Side-chain preferences of a nanobody directed at a DUF3768 domain-containing protein

The target is a DUF3768 domain-containing protein from Alphaproteobacteria.

Target sequence: MTEVTTLSAEDQAEIDRTAKIAEQNDLFRITWGADPSVQGQIVVTQGVSALSVIAQMRIMGAVKGFATFTEDNDPYGDHTFGAFEVTDEGKAILLFWKIDLYDTDYTFGSDTPEDTDATRRVLTIMQRSEY

Starting nanobody, numbered sequentially along the chain: QVQLQESGGGLVQAGGSLRLSCAASGRISSDIAMGWYRQAPGKEREFVATIKWSGGTNYADSVKGRFTISRDNAKNTVYLQMNSLKPEDTAVYYCAAGDDFLAGYSHLEEVMDYWGQGTQVTVSS

Modelled complex:
Amino acid sequence: MTEVTTLSAEDQAEIDRTAKIAEQNDLFRITWGADPSVQGQIVVTQGVSALSVIAQMRIMGAVKGFATFTEDNDPYGDHTFGAFEVTDEGKAILLFWKIDLYDTDYTFGSDTPEDTDATRRVLTIMQRSEY
Amino acid sequence: QVQLQESGGGLVQAGGSLRLSCAASGRISSDIAMGWYRQAPGKEREFVATIKWSGGTNYADSVKGRFTISRDNAKNTVYLQMNSLKPEDTAVYYCAAGDDFLAGYSHLEEVMDYWGQGTQVTVSS
Repeated sequence: MTEVTTLSAEDQAEIDRTAKIAEQNDLFRITWGADPSVQGQIVVTQGVSALSVIAQMRIMGAVKGFATFTEDNDPYGDHTFGAFEVTDEGKAILLFWKIDLYDTDYTFGSDTPEDTDATRRVLTIMQRSEY
Repeated sequence: QVQLQESGGGLVQAGGSLRLSCAASGRISSDIAMGWYRQAPGKEREFVATIKWSGGTNYADSVKGRFTISRDNAKNTVYLQMNSLKPEDTAVYYCAAGDDFLAGYSHLEEVMDYWGQGTQVTVSS
């Protein structure tokens, strides 16, 4: 006899909400903020802005192409963080990107992150050494 | 800054339940993750659960299905509902909060900036 527990309606709704947030985060990151349906800002730290133009182009490409989400690096399942590296002049540059979800004034976090009208995203890219 | 106050600890029989609360004082930004760690005598402090202000949750494998973390943003309070308690759950439980800068690493103790004083949970056999 099977012992499988059926998910409640509330559990399924939370899974769907998390997946929706992840899709919106991906859309924002992949389009580099160009899709008006998901509004936000892209910010680089001083350490990233000081890198060569070629390194910064590689960083943008790597962030837009990031797809290696696992339970270890994305335990919430909402695609808000990634650790990555690029090579510049034969040396590895170790970086993070993250997405924070704010209210429309960028003052506090969004209480309804899945509502794109009420939510603003900030994608931040930084060197790991700046942490 | 943020001060954290735990409550709800105590003595309970195995199989029983407790609900811990953690109230944050002062104005807390909703970009702060909050959670629970625990330390049993003679052991290192270990991760129990975290919750993002957005509602995303993460649990240690040892408590999945038995513990539920939740939040009330209006009250700046996080709750840990602990069911089916075992003697192995006996520990001091600490509330913790940190800027969830490294969301994928927010379960790591070292990313938490604020800590409560701890509340004792004792599960008798």

Every structure and binding outcome described here is a computational prediction, and none has been measured.

The first trial combines S30Y in the binder's CDR1 with T50V in CDR2, and scores about level with the starting design. Ser30 only grazes target Gly109, whereas Tyr30 lies against target Asp100 and Tyr102 and hydrogen-bonds to the latter. Val50 still meets target Tyr76 but lacks the hydroxyl with which Thr50 bonds to it. A gain and a loss may cancel, although the pose also shifts. The starting sequence remains the working design.

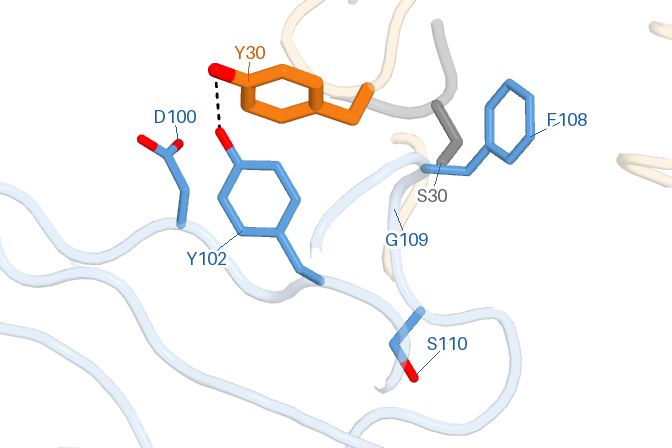
S30Y near target Asp100, Tyr102 and Gly109, with the old side chain in gray, the new one in orange and target residues in blue. The close-ups each come from a single predicted structure, whose polar contacts are dashed; some don't hold up in repeat predictions, and the text doesn't count them.

Pairing S30P with S54D is expected to hurt. In the working design, Ser30 makes little contact and Ser54, in CDR2, has a backbone hydrogen bond with target Arg17. The variant cannot be placed reliably, so its contacts cannot show whether the rigid proline or the added charge is responsible.

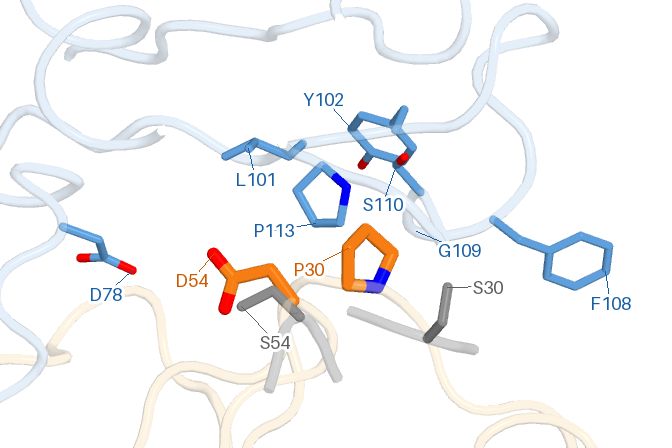
S54D and S30P, with target residues including Asp78, Gly109 and Pro113.

The single CDR2 swap G56L makes the nanobody more likely to bind, by the model. Gly56 scarcely reaches target Tyr76, while leucine rests against target Thr18, Tyr76 and Asp78. Its nonpolar side chain probably fills space that glycine leaves empty and covers more of the tyrosine ring. Leu56 enters the working design.

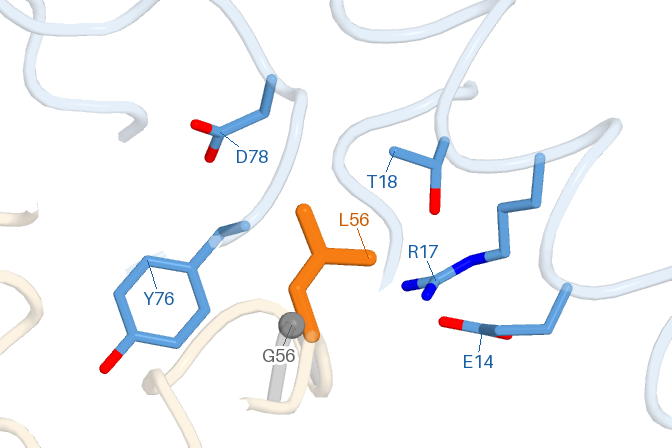
G56L beside target Thr18, Tyr76 and Asp78.

In CDR3, G104I scores far below the working design. Gly104 lies lightly against target Asp72, Asn73 and Pro75. Isoleucine packs against target Pro75 and Phe81, and binder Asp99 gains a hydrogen bond to target Tyr131, but binder Leu102 loses its own contact with Phe81. The branched side chain may displace its neighbor or strain a loop shape that depends on glycine.

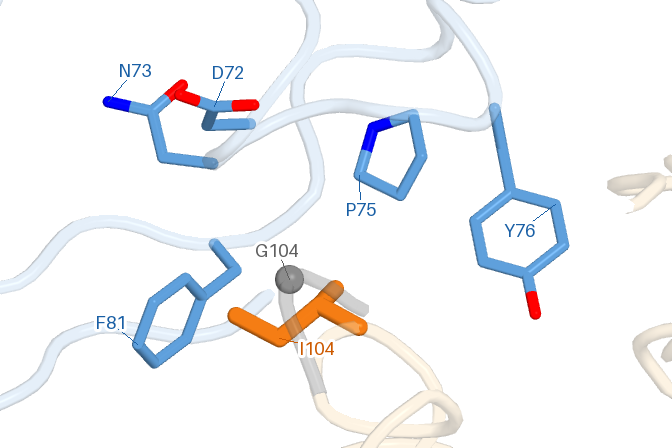
G104I among target Asp72, Asn73, Pro75 and Phe81.

The swap L56D is strongly disfavored by the calculation. No dependable pose emerges, but the surroundings of Leu56, namely target Thr18, Tyr76 and Asp78, suggest a reason. Aspartate would remove nonpolar surface from beside the tyrosine and bring a negative charge close to that of Asp78.

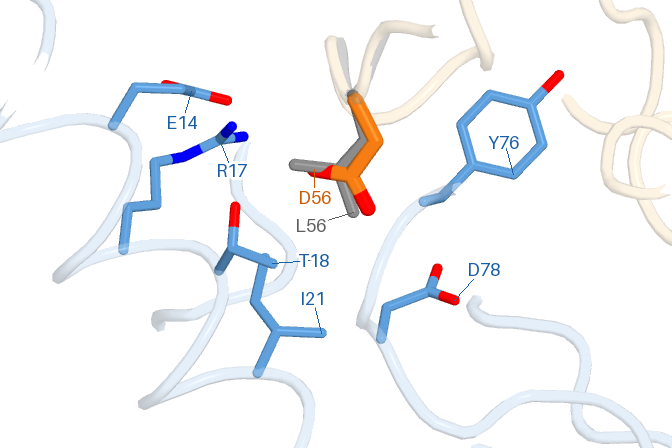
L56D laid onto the earlier design's pose, near target Thr18, Tyr76 and Asp78.

Together, R27V in CDR1 and S54R are expected to reduce affinity sharply. Arg27 only brushes target Phe108, while Ser54 bonds through the backbone with target Arg17 and sits against target Pro113. A long, positive side chain might fit poorly so near Arg17, but the variant's placement is uncertain and the swaps cannot be separated.

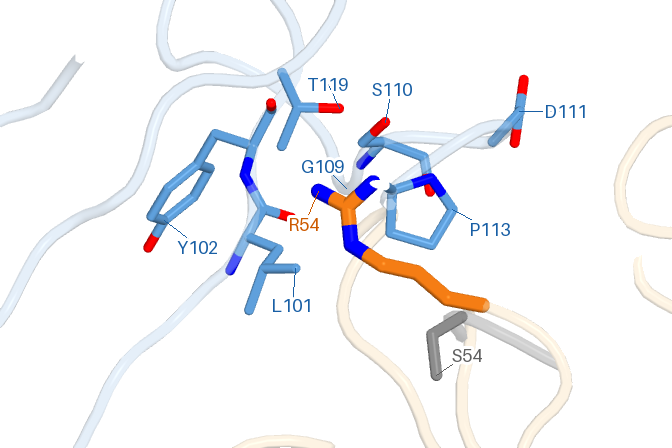
S54R laid onto the earlier design's pose, with target Leu101, Asp111 and Pro113.

With D31E in CDR1 and L56Y, the model finds the nanobody much less likely to bind. Asp31 has only a marginal contact with target Asp100, whereas Leu56 is packed against target Thr18, Tyr76 and Asp78. The new complex is not predicted with confidence. Tyrosine may be too bulky for the leucine's place, or the longer glutamate may carry its charge nearer to target Asp100.

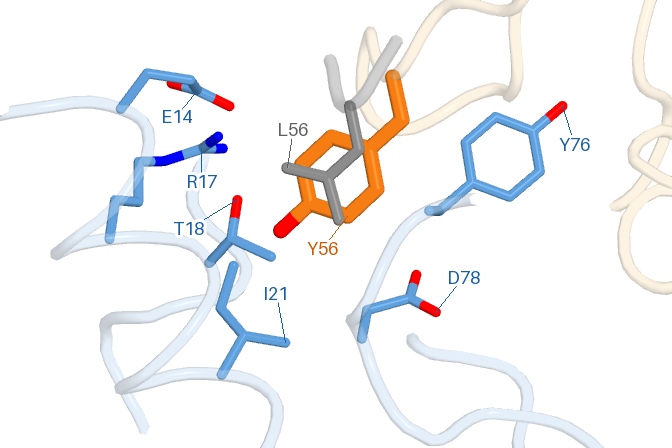
L56Y with target Thr18, Ile21, Tyr76 and Asp78.

On its own, S54L is expected to hurt severely. Ser54 sits by target Arg17 and Pro113, and replacing it with leucine leaves no convincing pose. Because leucine is uncharged and nothing else changes, the likely difficulty is its greater bulk or the loss of the serine hydroxyl.

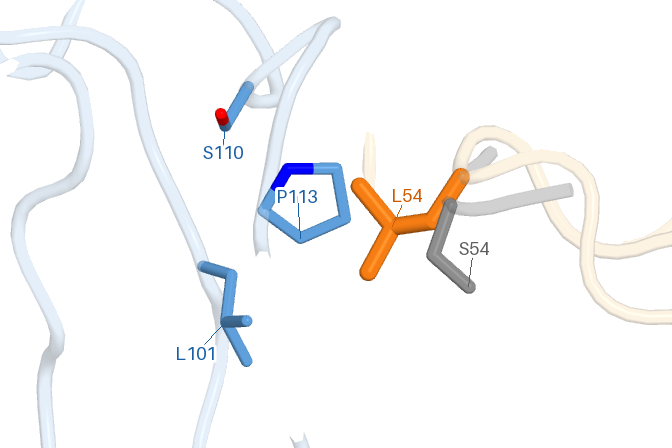
S54L near target Leu101, Ser110 and Pro113.

The CDR2 pair S54T and N58L is favored by the calculation. Thr54 preserves the backbone bond with target Arg17 and the contact with target Pro113. Leu58 covers target Pro75 as well as Tyr76, which Asn58 already touches, and both rings offer suitable surfaces for a nonpolar side chain. Elsewhere, binder Asp100 gains packing and a hydrogen bond with target Tyr76, while Leu56 loses contact with target Thr18. Neither swap can be credited alone, and both are carried forward.

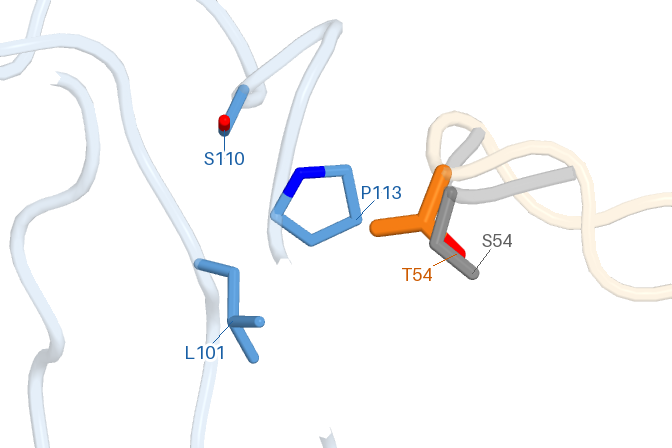
S54T beside target Leu101, Ser110 and Pro113.

A trial of L102G with G104D, both in CDR3, scores below the new working design. Leu102 lies against target Phe81, Phe96 and Tyr131, an aromatic patch of which glycine retains only a faint contact with Phe81. Binder Tyr105 also leaves Phe81. Asp104, like the glycine before it, hardly engages the target, and it places a negative charge near target Asp72. Lost nonpolar packing is a plausible cause, perhaps compounded by repulsion.

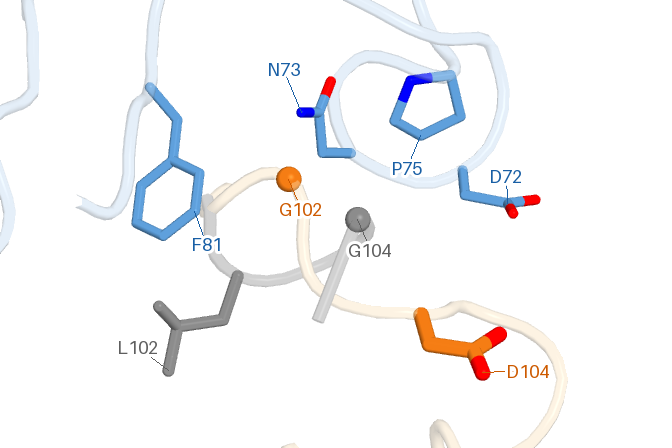
L102G and G104D, with the old binder laid onto the new pose near target Asp72, Asn73, Pro75 and Phe81.

Combining S30P with the reversion L56G is expected to reduce affinity. Pro30 meets target Tyr102 and Gly109 in place of the serine's contact with target Phe108, which binder Trp53 also loses. Gly56 gives up the leucine's packing against target Tyr76 and Asp78. The result agrees with the earlier benefit of G56L, though proline may contribute to the loss.

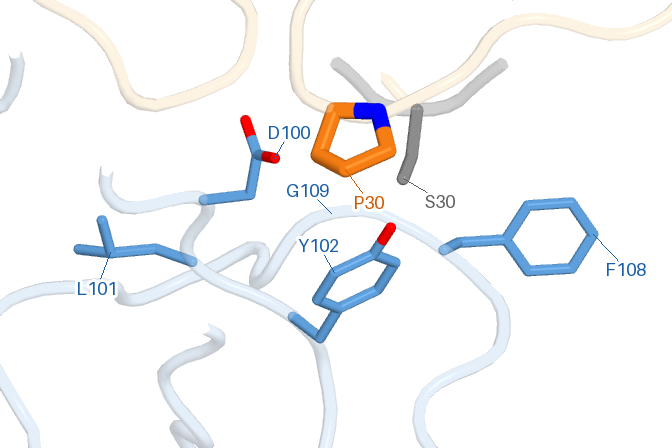
S30P among target Tyr102, Phe108 and Gly109.

The swaps S29G in CDR1 and D100E in CDR3 are expected to enhance affinity. Their own contacts do not explain this: position 29 has no lasting contact in either form, and Glu100 only skims target Tyr76, to which binder Asp100 is hydrogen-bonded. Nearby, binder Phe101 leaves target Tyr131 and gains target Thr80 and Ile99, while binder Asp99 settles against Tyr131. The benefit may therefore come indirectly, from a reseating of CDR3. Both swaps join the working design.

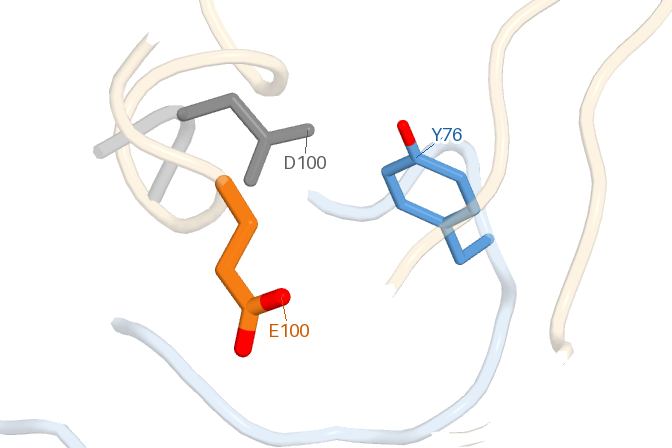
The binder's D100E swap beside target Tyr76.

The calculation strongly disfavors A33M, in CDR1, combined with L56W. Ala33 just reaches target Tyr76, and Leu56 rests against that ring and target Asp78. Enlarging both residues could overcrowd the space around the tyrosine, although there is no trustworthy pose in which to check this.

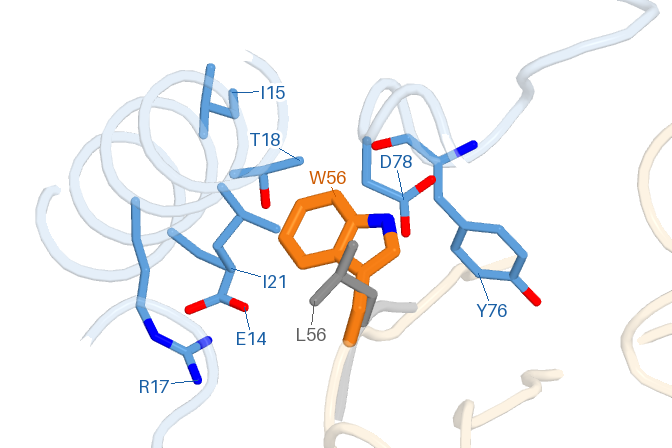
L56W with target Arg17, Thr18, Tyr76 and Asp78.

Tested alone, T54W scores far below the working design. Tryptophan keeps the contact with target Pro113 and adds target Leu101, but the backbone bond with target Arg17 disappears. Binder Asp31 also comes close to the like-charged target Asp100. Accommodating the large ring seems to cost more in polar interactions than it returns in packing.

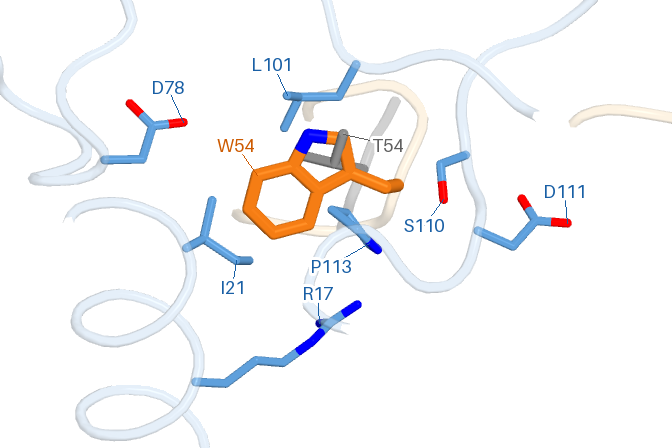
T54W among target Arg17, Leu101 and Pro113.

Introducing T50L and T54I makes binding much less likely, by the model. Ile54 retains the threonine's contacts with target Arg17 and Pro113, but Leu50 cannot reproduce the hydrogen bond from Thr50 to target Tyr76. Binder Trp53 and the framework residue Asn73 also lose their hydrogen bonds to target Asp111. A new backbone bond between binder Glu100 and target Tyr76 apparently does not compensate. Each swap removes a hydroxyl, and either could matter.

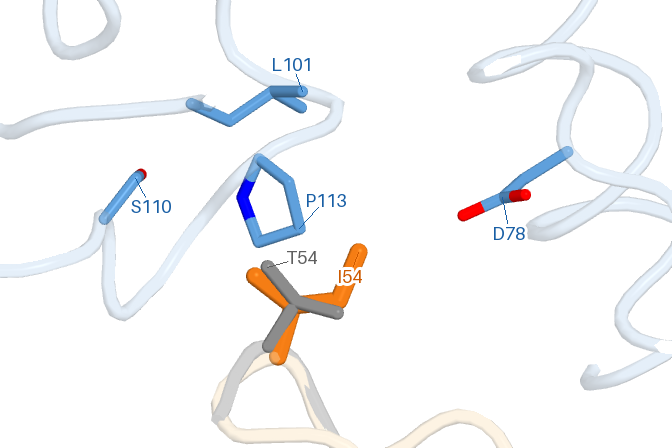
T54I near target Asp78, Leu101 and Pro113.

The combination of T54Y with Y105W, in CDR3, is expected to hurt. Tyr54 keeps the contacts with target Arg17 and Pro113, reaches target Ile21 and Leu101, and hydrogen-bonds to target Asp78. Trp105 adds target Phe96 to the existing contact with Phe81. Against these gains, binder Asn73 loses its bond to target Asp111, and binder Asp31 again approaches target Asp100. The larger rings may improve local packing at the expense of the fit elsewhere.

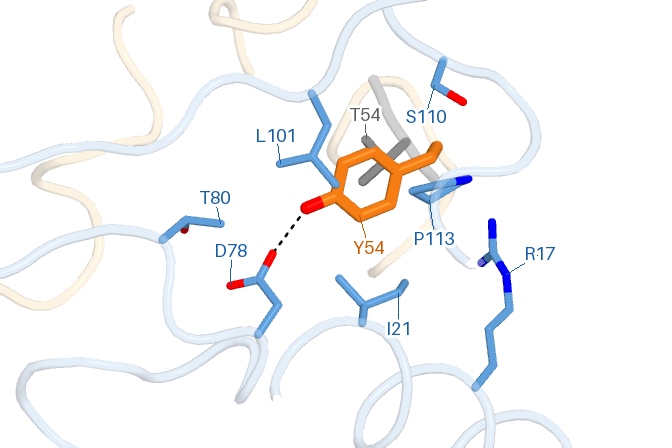
T54Y with target Arg17, Ile21, Asp78, Leu101 and Pro113.

For T54D with G104Y, a large reduction in affinity is expected. The swaps replace a threonine seated by target Arg17 and Pro113 and a glycine that grazes target Asp72, Asn73 and Pro75, and no reliable complex results. Aspartate might be repelled by target Asp78, and tyrosine might disturb CDR3 as isoleucine appears to, but neither effect is isolated. The working design is unchanged.

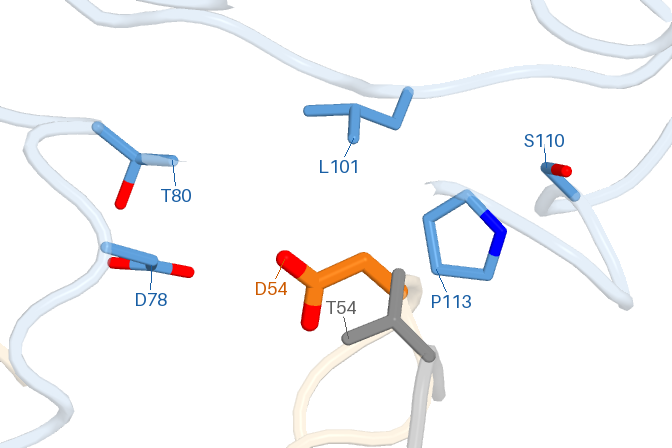
T54D near target Asp78, Thr80 and Pro113.

The best design overall carries S29G, S54T, G56L, N58L and D100E. It scores far above the starting nanobody, and its interface is predicted with confidence.

Final sequence: QVQLQESGGGLVQAGGSLRLSCAASGRIGSDIAMGWYRQAPGKEREFVATIKWTGLTLYADSVKGRFTISRDNAKNTVYLQMNSLKPEDTAVYYCAAGDEFLAGYSHLEEVMDYWGQGTQVTVSS

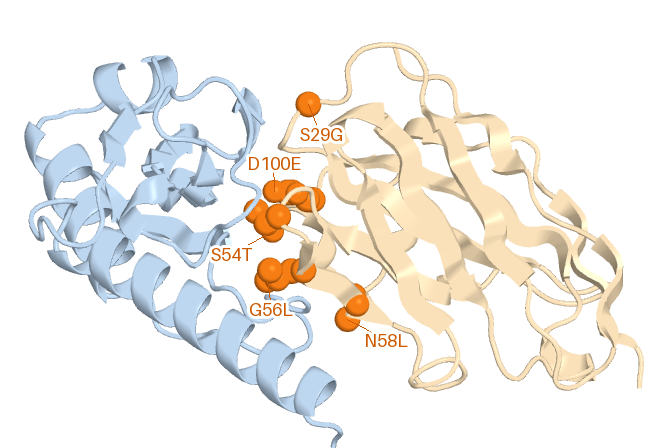
The whole final complex, with the target in pale blue, the binder in pale orange and the side chains that differ from the start as orange spheres.

The predictions favor a CDR2 that surrounds target Tyr76 with both polar and nonpolar groups. Binder Thr50 hydrogen-bonds to the tyrosine, and Lys52 lies against it while forming a salt bridge with target Asp78 and a hydrogen bond with target Thr80. Leucines at binder positions 56 and 58 supply the nonpolar cover, with the clearest evidence at 56. Binder Trp53 and Asn73 bond to target Asp111, and position 54 does best with a small hydroxyl-bearing residue, serine or threonine, beside target Arg17 and Pro113.

In CDR3, the favored designs present hydrophobic side chains at Phe101, Leu102 and Tyr105 to the surface around target Phe81, bond Asp99 to target Tyr131, and keep glycine at 104. Binder Gly29 and Glu100 are supported only as a pair. Binder Lys52, Trp53, Asn73, Asp99 and Phe101 are never varied, so their importance is inferred from contacts alone.

The calculations argue against large or charged residues at binder position 54, aspartate at 56 and added bulk at 104. On the weaker evidence of paired swaps, they also discourage aromatic rings at 56, leucine at 50, proline at 30 and removal of the Leu102 side chain. Extra packing is expected to help most where it fills open space and leaves the existing hydrogen bonds and aromatic contacts largely intact.